The target is an SRPBCC family protein from Actinomycetota, and the sequence used here may be just one domain of it.

Target sequence: MARAWVTTSRRKRDNRTVRIEAQRELLAIRGDVWKLLAEPHHLSDWWPGYITIRPDRLGLAEGARWQVVRGNAPGLLRRPGGEGLIVVTSVEPGRRFAWRDVQQAFVAEIDLEPAGGGNTRATLSLEAPWWRLVVEGLRTEPPKALARLHALCQTAASL

The binder is a 63-residue minibinder that starts as: QSPREFLAELRRLRRAIEKEIEADPSGSSEEAEAEKEEVREYLEDIFLEFLAHEREKKKKKKQ

Folding the sequences together gives this model.
Amino acid sequence: MARAWVTTSRRKRDNRTVRIEAQRELLAIRGDVWKLLAEPHHLSDWWPGYITIRPDRLGLAEGARWQVVRGNAPGLLRRPGGEGLIVVTSVEPGRRFAWRDVQQAFVAEIDLEPAGGGNTRATLSLEAPWWRLVVEGLRTEPPKALARLHALCQTAASL
Amino acid sequence: QSPREFLAELRRLRRAIEKEIEADPSGSSEEAEAEKEEVREYLEDIFLEFLAHEREKKKKKKQ
Repeated sequence: MARAWVTTSRRKRDNRTVRIEAQRELLAIRGDVWKLLAEPHHLSDWWPGYITIRPDRLGLAEGARWQVVRGNAPGLLRRPGGEGLIVVTSVEPGRRFAWRDVQQAFVAEIDLEPAGGGNTRATLSLEAPWWRLVVEGLRTEPPKALARLHALCQTAASL
Repeated sequence: QSPREFLAELRRLRRAIEKEIEADPSGSSEEAEAEKEEVREYLEDIFLEFLAHEREKKKKKKQ
């Protein structure tokens, strides 16, 4: 089960930022986990909020712009889904993938480290102004995403 | 969920967020007012998206 915690970063009041982190040990080597992350279309398989991914010609590269279709938002507001845009903000092969969701106004980053026994430690963070995380119902998304990624790793291993 | 119910939920959420902003001692009153304005603008955009979505649903039912 993924562990999650919240970190608050404030330098000025006008954009008080919260960082939610979750961590989970995945039952696959880092390279195999990276193969799942490196296929842009797989983002909809493990990030709960996206139904469809339409990458641009850059694919998995910093500055790439992917169209996404969002599902209905979780939480009390139950905001309907719709078209969206993400910008890939960081790619370090085998180590890090990060993106910014333009409409929901968050930055997400997944980092991979080797763990003992041929496993991978994945850390997934989500950062946004605190009230946007509340409005969008995103506090539970990082551990949910890691649970889906964990399941994908086990499905691939059993093939 | 009806537009009236959705707007009621938005207003409850806005008031709760604004209370948190007011309760936070770390900022000036000018910073608090600016943040509340950002919240109102963001929630208004969400409501407009909800209404557009509702219009699309009604069009599809009539077709």

The site on the target has a helical part, where W130, W131 and V135 offer hydrophobic surface near the charged R132 and E136. Two loops flank it, one bearing R13, N15 and R16, the other running from L76 to P80. The binder meets this surface mainly with two helices joined by a loop.

Every structure and outcome here is a prediction, and none has been checked by experiment. Each candidate is built on the current lead, the best design so far, and compared with it.

## Shorter side chains at 10 and 38

What happens when L10V in the binder's first helix is paired with E38D in its second? The candidate is predicted to bind better than the starting design.

Binder L10 only grazes the target's L77, whereas V10 rests against it. Likewise, E38 makes only glancing contact with the target's N15 and W131, but D38 settles onto W131. Nearby, binder E35 moves its hydrogen bond from the target's W130 to W131, and binder L13 trades the target's V135 for L76. The shorter side chains may let the helices seat more snugly, though the credit cannot be divided between them. Both substitutions are kept in the current lead.

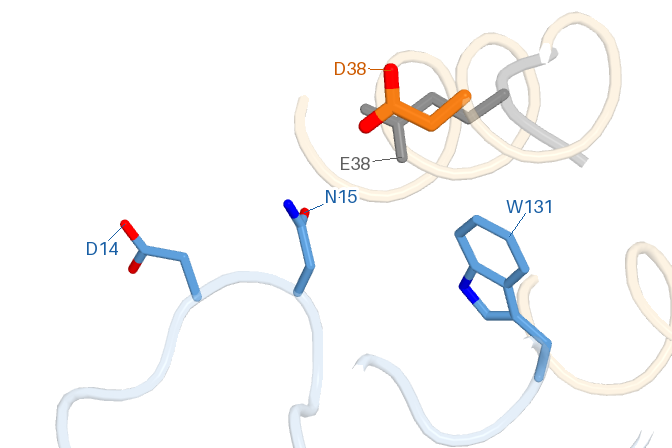
The E38D substitution beside target residues D14, N15 and W131, with the old side chain in gray, the new one in orange and the target's residues in blue. These views use one predicted model apiece and draw its polar contacts as dashes; some don't hold up in repeat predictions, and the text doesn't count them.

## Methionine at 6, asparagine at 39

How does the binder fare with F6M in the first helix and V39N in the second? By the score it is far inferior, and the lead stands.

The binder shifts on the target. Where F6 lay against the target's L77, M6 meets L76, and binder L13 loses both leucines. N39 still touches the target's W131, as V39 did, and adds a hydrogen bond to R132. That bond may be poor compensation for putting a polar amide against a tryptophan ring, although the loss of the aromatic ring at 6 could also be responsible.

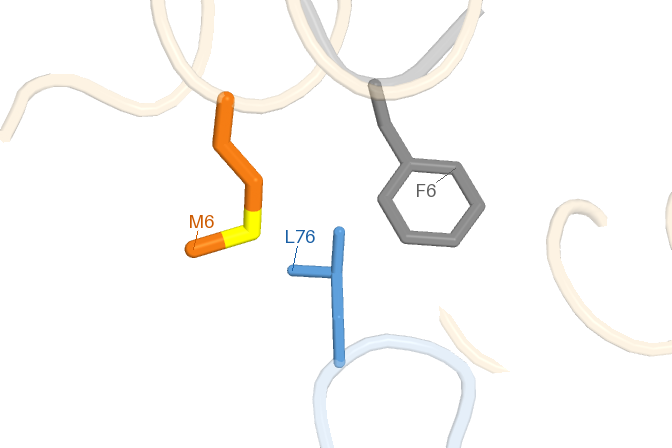
F6M near the target's L76, with the old binder laid onto the new pose.

## Positions 1 and 53

Do Q1M, at the binder's N-terminus, and H53Q, late in the second helix, make a difference? They are predicted to be harmless, with about the same result as the lead, and neither is carried forward.

Q1 only brushes the target's R78, and M1 finds no lasting partner. Q53 leans on the target's P80 just as H53 does, which suggests that this peripheral contact does not need a ring.

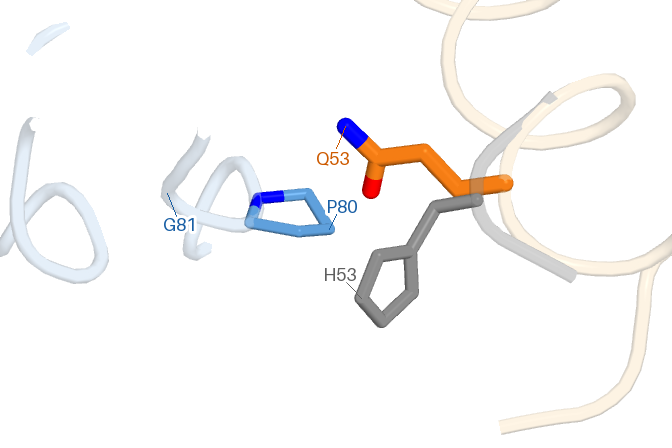
H53Q beside the target's P80 and G81.

## Alanine at 35, tryptophan at 42

What follows from E35A and Y42W, both in the second helix? The pair is predicted to be very harmful and is dropped.

No reliable placement on the target emerges, so only the old contacts can guide us. Binder E35 forms a salt bridge with the target's R16 and a hydrogen bond to W131, and alanine can do neither. Binder Y42 lies against the target's W131, R132, V135 and E136, with a hydrogen bond to E136. Tryptophan is bulkier and lacks the hydroxyl. Either change could be enough to unsettle the interface.

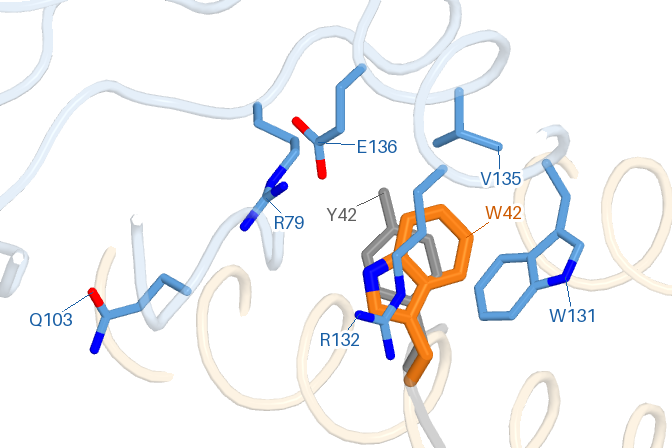
Y42W among target residues including W131, R132, V135 and E136, with the variant laid onto the earlier design's pose.

## Phenylalanine at 38, isoleucine at 42

Suppose the second helix takes D38F and Y42I: how does it do? This candidate is predicted to bind much worse, leaving the lead unchanged.

Its position on the target is uncertain. Phenylalanine puts a large ring where the small D38 sat against the target's W131. Isoleucine has neither the flat face of Y42 nor a group that can hydrogen-bond to the target's E136. Crowding at one position and lost contact at the other are both plausible causes.

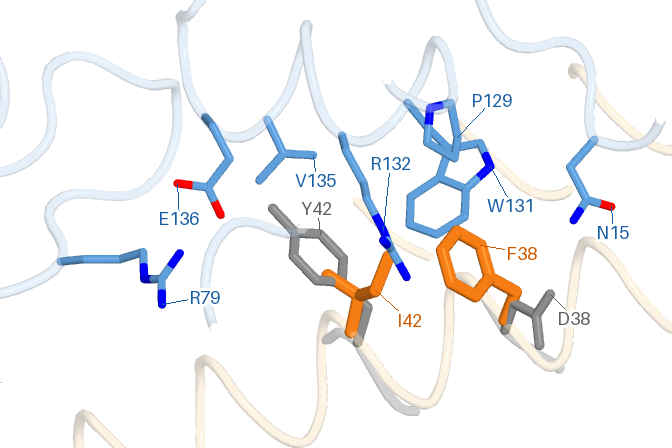
Y42I and D38F near target residues including N15, W131, V135 and E136, with the variant laid onto the earlier design's pose.

## Valine at 17, glutamine at 35

What about two conservative substitutions, I17V in the first helix and E35Q in the second? The result is greatly inferior by the score, and both are set aside.

The candidate has no dependable bound arrangement. In the lead, I17 presses on the target's W130 and W131, and valine offers them one carbon less. Glutamine keeps the shape of E35 but loses the charge behind its salt bridge to the target's R16. Chemically modest changes can evidently matter a great deal, though this pair does not show which matters more.

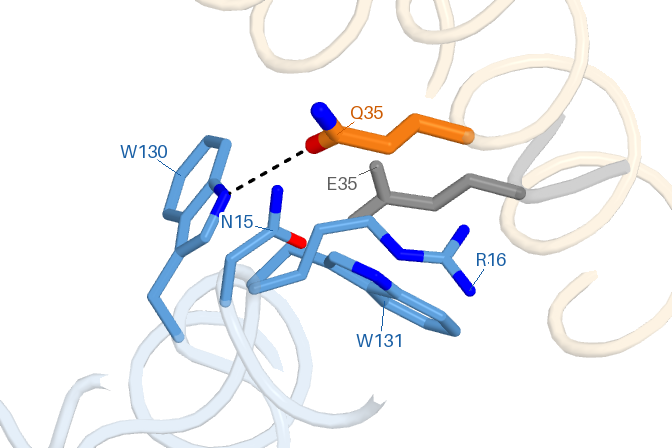
E35Q with the target's N15, R16, W130 and W131.

## Proline at 6, isoleucine at 39

Where does the binder end up with F6P in the first helix and V39I in the second? Predicted binding is far worse, so the lead remains.

The complex cannot be modelled with confidence. Proline removes the ring that F6 sets against the target's L77, and it tends to disturb helices. Isoleucine adds a carbon where V39 already meets the target's W131. The proline is an obvious suspect, but crowding at 39 cannot be excluded.

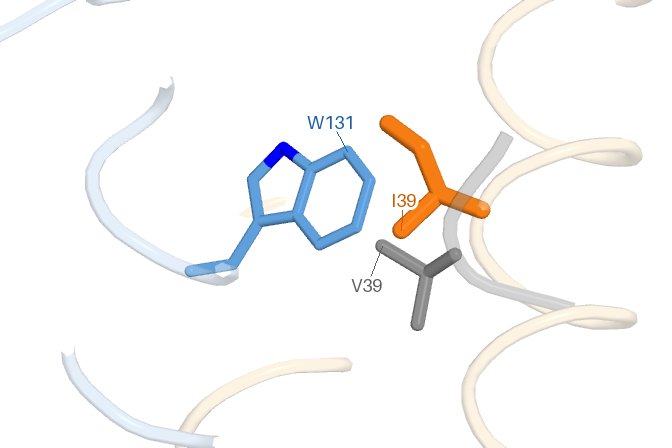
V39I next to the target's W131.

## Tyrosine at 17

What does I17Y, in the first helix, do on its own? It is predicted to be severely harmful and is not kept.

With tyrosine in place, no convincing pose is found. Binder I17 fits against the target's W130 and W131, and although an aromatic ring might seem a natural partner for tryptophans, it is probably too large or too rigid for this space.

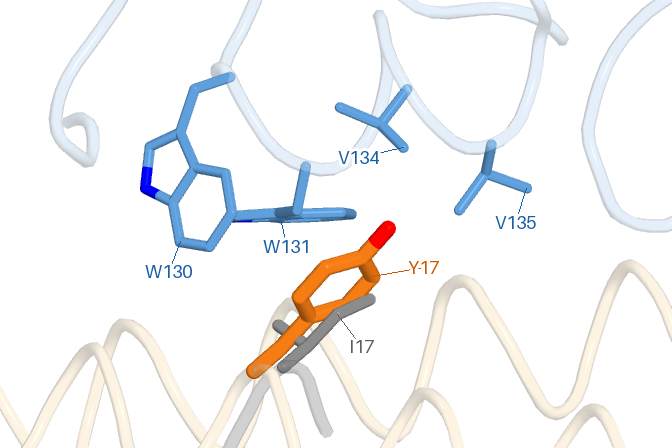
I17Y beside the target's W130, W131, V134 and V135.

## Isoleucine at 13, tyrosine at 27

How do L13I in the first helix and G27Y in the connecting loop work out? This candidate is superior by the score and becomes the current lead.

I13 keeps the contacts that L13 made with the target's L76 and L77. The larger change is in the loop, where G27 had no consistent partner. Y27 lies against the target's R16 and hydrogen-bonds to W130, drawing on both its ring and its polar tip.

The surrounding network rearranges as well. The target's R16 gives up its salt bridges with binder D24 and E35, gaining one with E31 and a hydrogen bond to the backbone of S26. Binder E35 picks up a hydrogen bond to the target's N15. The new contacts point toward Y27 as the source of the gain, but neither substitution is tested alone.

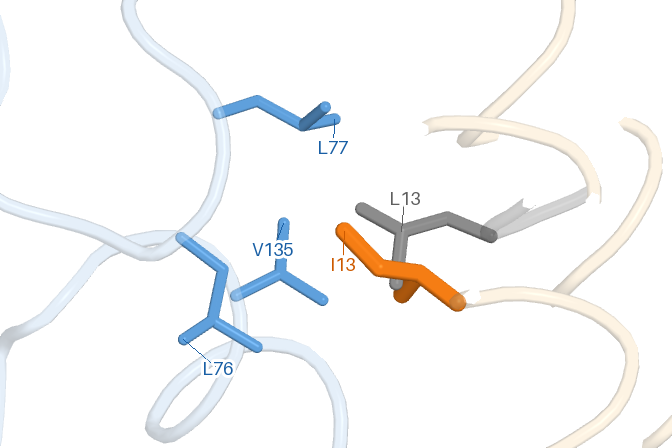
L13I with the target's L76, L77 and V135.

## Tyrosine at 6

What is the effect of adding a hydroxyl to the first helix through F6Y? The substitution is predicted to be helpful, and it joins the current lead.

Y6 preserves the contact of F6 with the target's L77 and adds a hydrogen bond to the backbone of R78. Loops often leave backbone groups free to bond, and tyrosine seems to reach one here without sacrificing any packing. As this is the only substitution, the improvement belongs to it.

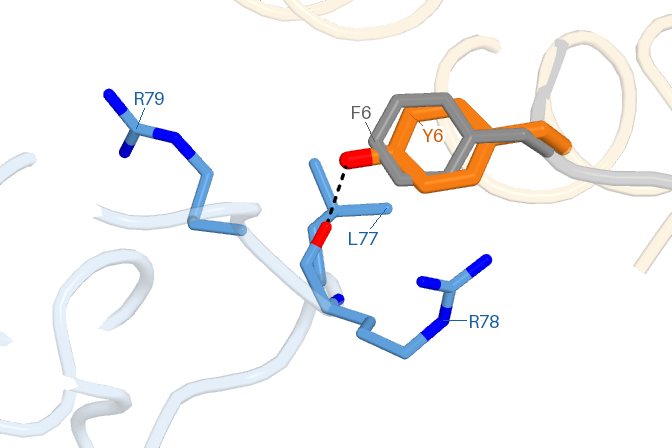
F6Y beside the target's L77, R78 and R79.

## Leucine at 35, aspartate at 49

How does the second helix respond to E35L and E49D? The candidate is predicted to bind far worse and is discarded.

L35 still touches the target's W131 but cannot make the hydrogen bonds that E35 forms with N15 and W131. Binder D38 loses its hold on those same two residues. Further along, E49 had a salt bridge to the target's R79 and rested on P80, while the shorter D49 hardly reaches R79. Polar contacts thus fall away at both ends of the helix, and either loss may be costly.

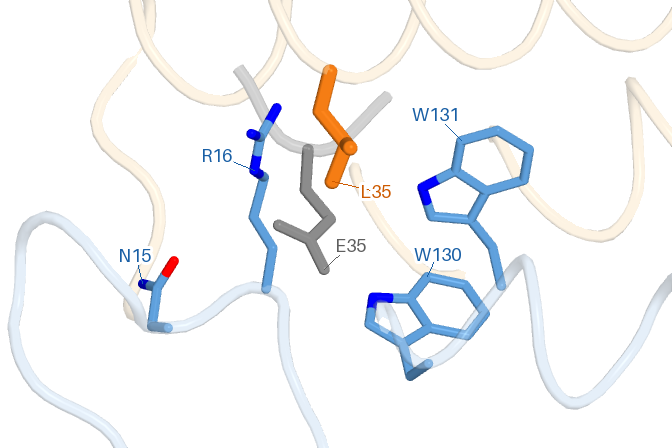
E35L among the target's N15, R16, W130 and W131.

## Tyrosine at 39

What comes of V39Y alone, in the middle of the second helix? It proves far inferior by the score, and valine stays.

Y39 contacts the target's W131 as V39 does, and binder I21 even gains a contact with W130, so the contacts do not explain the drop. Since the candidates with asparagine and isoleucine here also fare badly, albeit alongside other changes, the position may need the compact hydrophobic shape of valine.

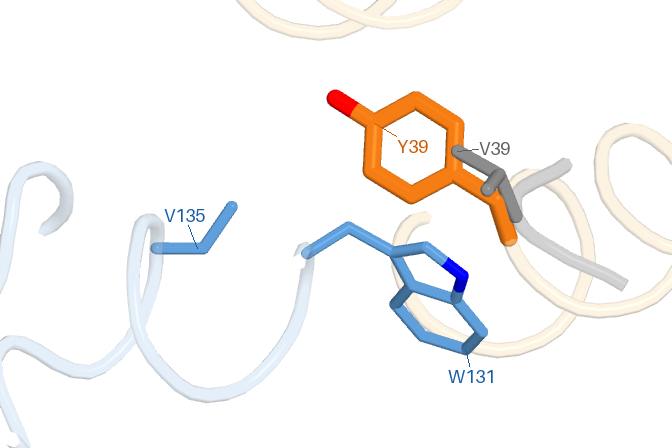
V39Y against the target's W131 and V135.

## Alanine at 10, valine at 21

What if the first helix is trimmed by V10A and I21V? The pair is predicted to be harmful, so the lead is retained.

A10 still meets the target's L77, and V21, like I21, only skims W130. Elsewhere, binder Y6 moves its hydrogen bond from the backbone of the target's R78 to that of L77, and binder E49 slips off P80. Given the earlier result with L10V, valine may be about the best size at 10, though both findings come from paired substitutions.

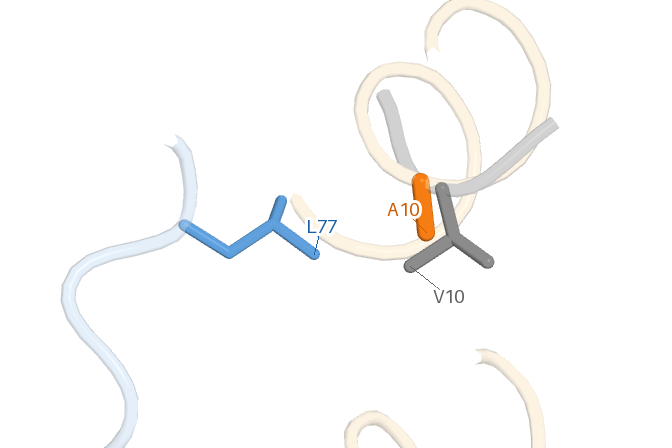
V10A beside the target's L77.

## Valines at 13 and 43

With I13V in the first helix and L43V in the second, which way does the prediction go? Modelled binding is worse, and neither valine is adopted.

V13 keeps the contacts of I13 with the target's L76 and L77, but V43 no longer holds the contact that L43 had with V135. Once more, binder Y6 switches its hydrogen bond to the target's L77 backbone and binder E49 leaves P80. Thinner hydrophobic packing is a likely cause, with the clearest loss at 43.

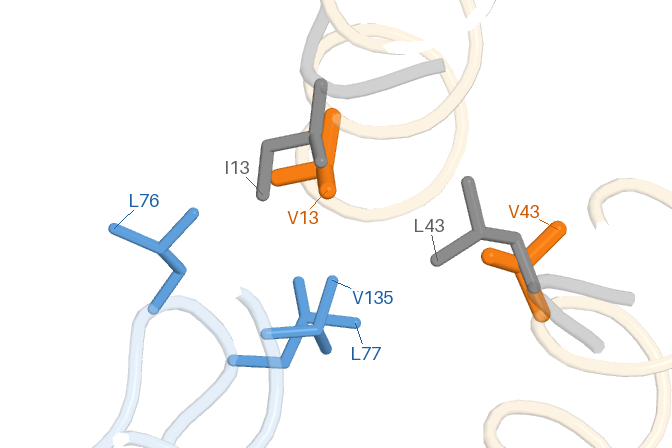
I13V and L43V with the target's L76, L77 and V135.

## Methionine at 17, arginine at 42

How do two long, flexible side chains perform, I17M in the first helix and Y42R in the second? They are predicted to be very harmful together, and the lead holds.

M17 keeps the contacts of I17 with the target's W130 and W131 and adds V135. R42 replaces the hydrogen bond from Y42 to the target's E136 with a salt bridge, but it loses V135 and brings a positive charge close to the target's R79 and R132. Binder E35 and D38 also lose their hydrogen bonds to the target's N15. Repulsion may outweigh the new salt bridge, although the methionine could share the blame.

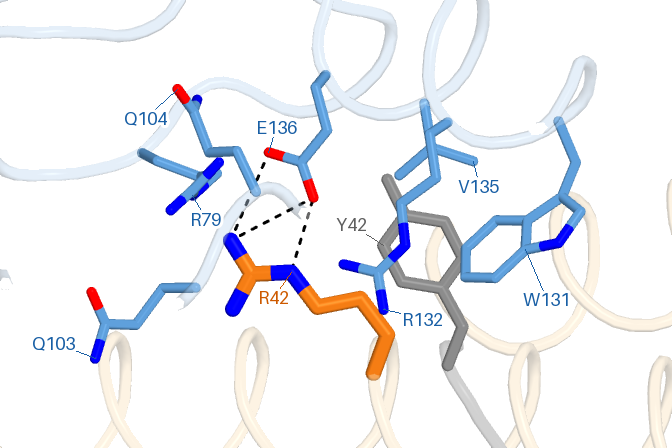
Y42R among target residues including R79, W131, R132, V135 and E136.

## Valine at 17

What does I17V do when it is the only substitution? It is inferior by the score, and isoleucine stays.

V17 touches the target's W130 and W131 just as I17 does, so the contacts alone do not reveal the cause. It presumably fills the space less completely. The setback is smaller than when I17V came with E35Q, which hints that the glutamine added to that damage, though the lead has changed in between.

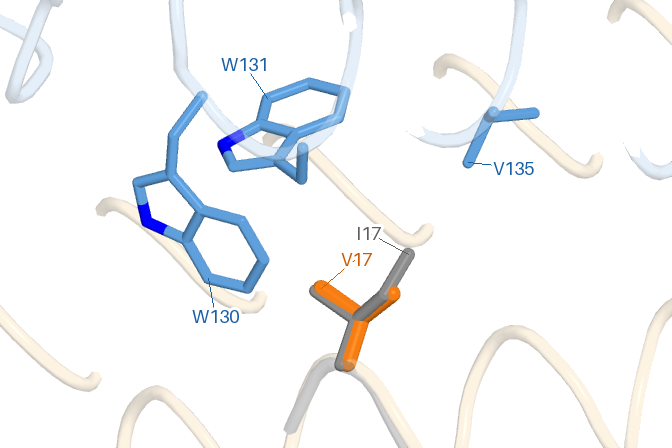
I17V beside the target's W130, W131 and V135.

## What the predictions favor

The best design overall carries F6Y, L10V, L13I, G27Y and E38D. It is predicted to bind far better than the starting design, with a confidently modelled interface.

Final sequence: QSPREYLAEVRRIRRAIEKEIEADPSYSSEEAEAEKEDVREYLEDIFLEFLAHEREKKKKKKQ

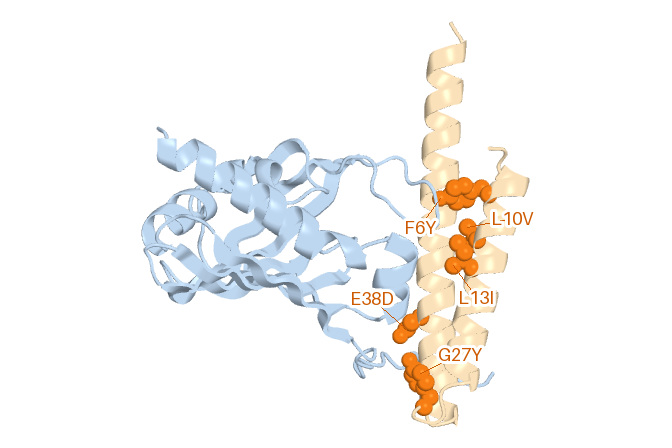
The whole final complex, with the target in pale blue, the binder in pale orange and the side chains that differ from the start as orange spheres.

The predictions favor closely fitted aliphatic side chains against the target's hydrophobic surface. Binder I17 and V39 serve the tryptophan pair, W130 and W131, while binder L43 covers the target's V135, and binder V10 and I13 meet its L76 and L77 loop. Size appears to matter in both directions: tyrosine at 17 or 39 is strongly disfavored, valine at 17 falls short, and paired trimming at 10 and 21 or at 13 and 43 also costs.

Tyrosine suits places where it can both pack and hydrogen-bond. Binder Y6 bonds to the backbone of the target's R78, Y27 to its W130, and Y42 to its E136. The evidence is cleanest at 6, but every candidate that replaces Y42 does much worse.

Around this core, the favored design sets acidic side chains against the target's polar groups: binder E31 with target R16, E35 with N15 and W131, D38 with N15, and E49 with R79. Positions 1 and 53 seem tolerant. On the evidence of paired substitutions, the predictions argue against removing the carboxylate at 35, shortening it at 49, or placing a positive charge at 42 near the target's arginines.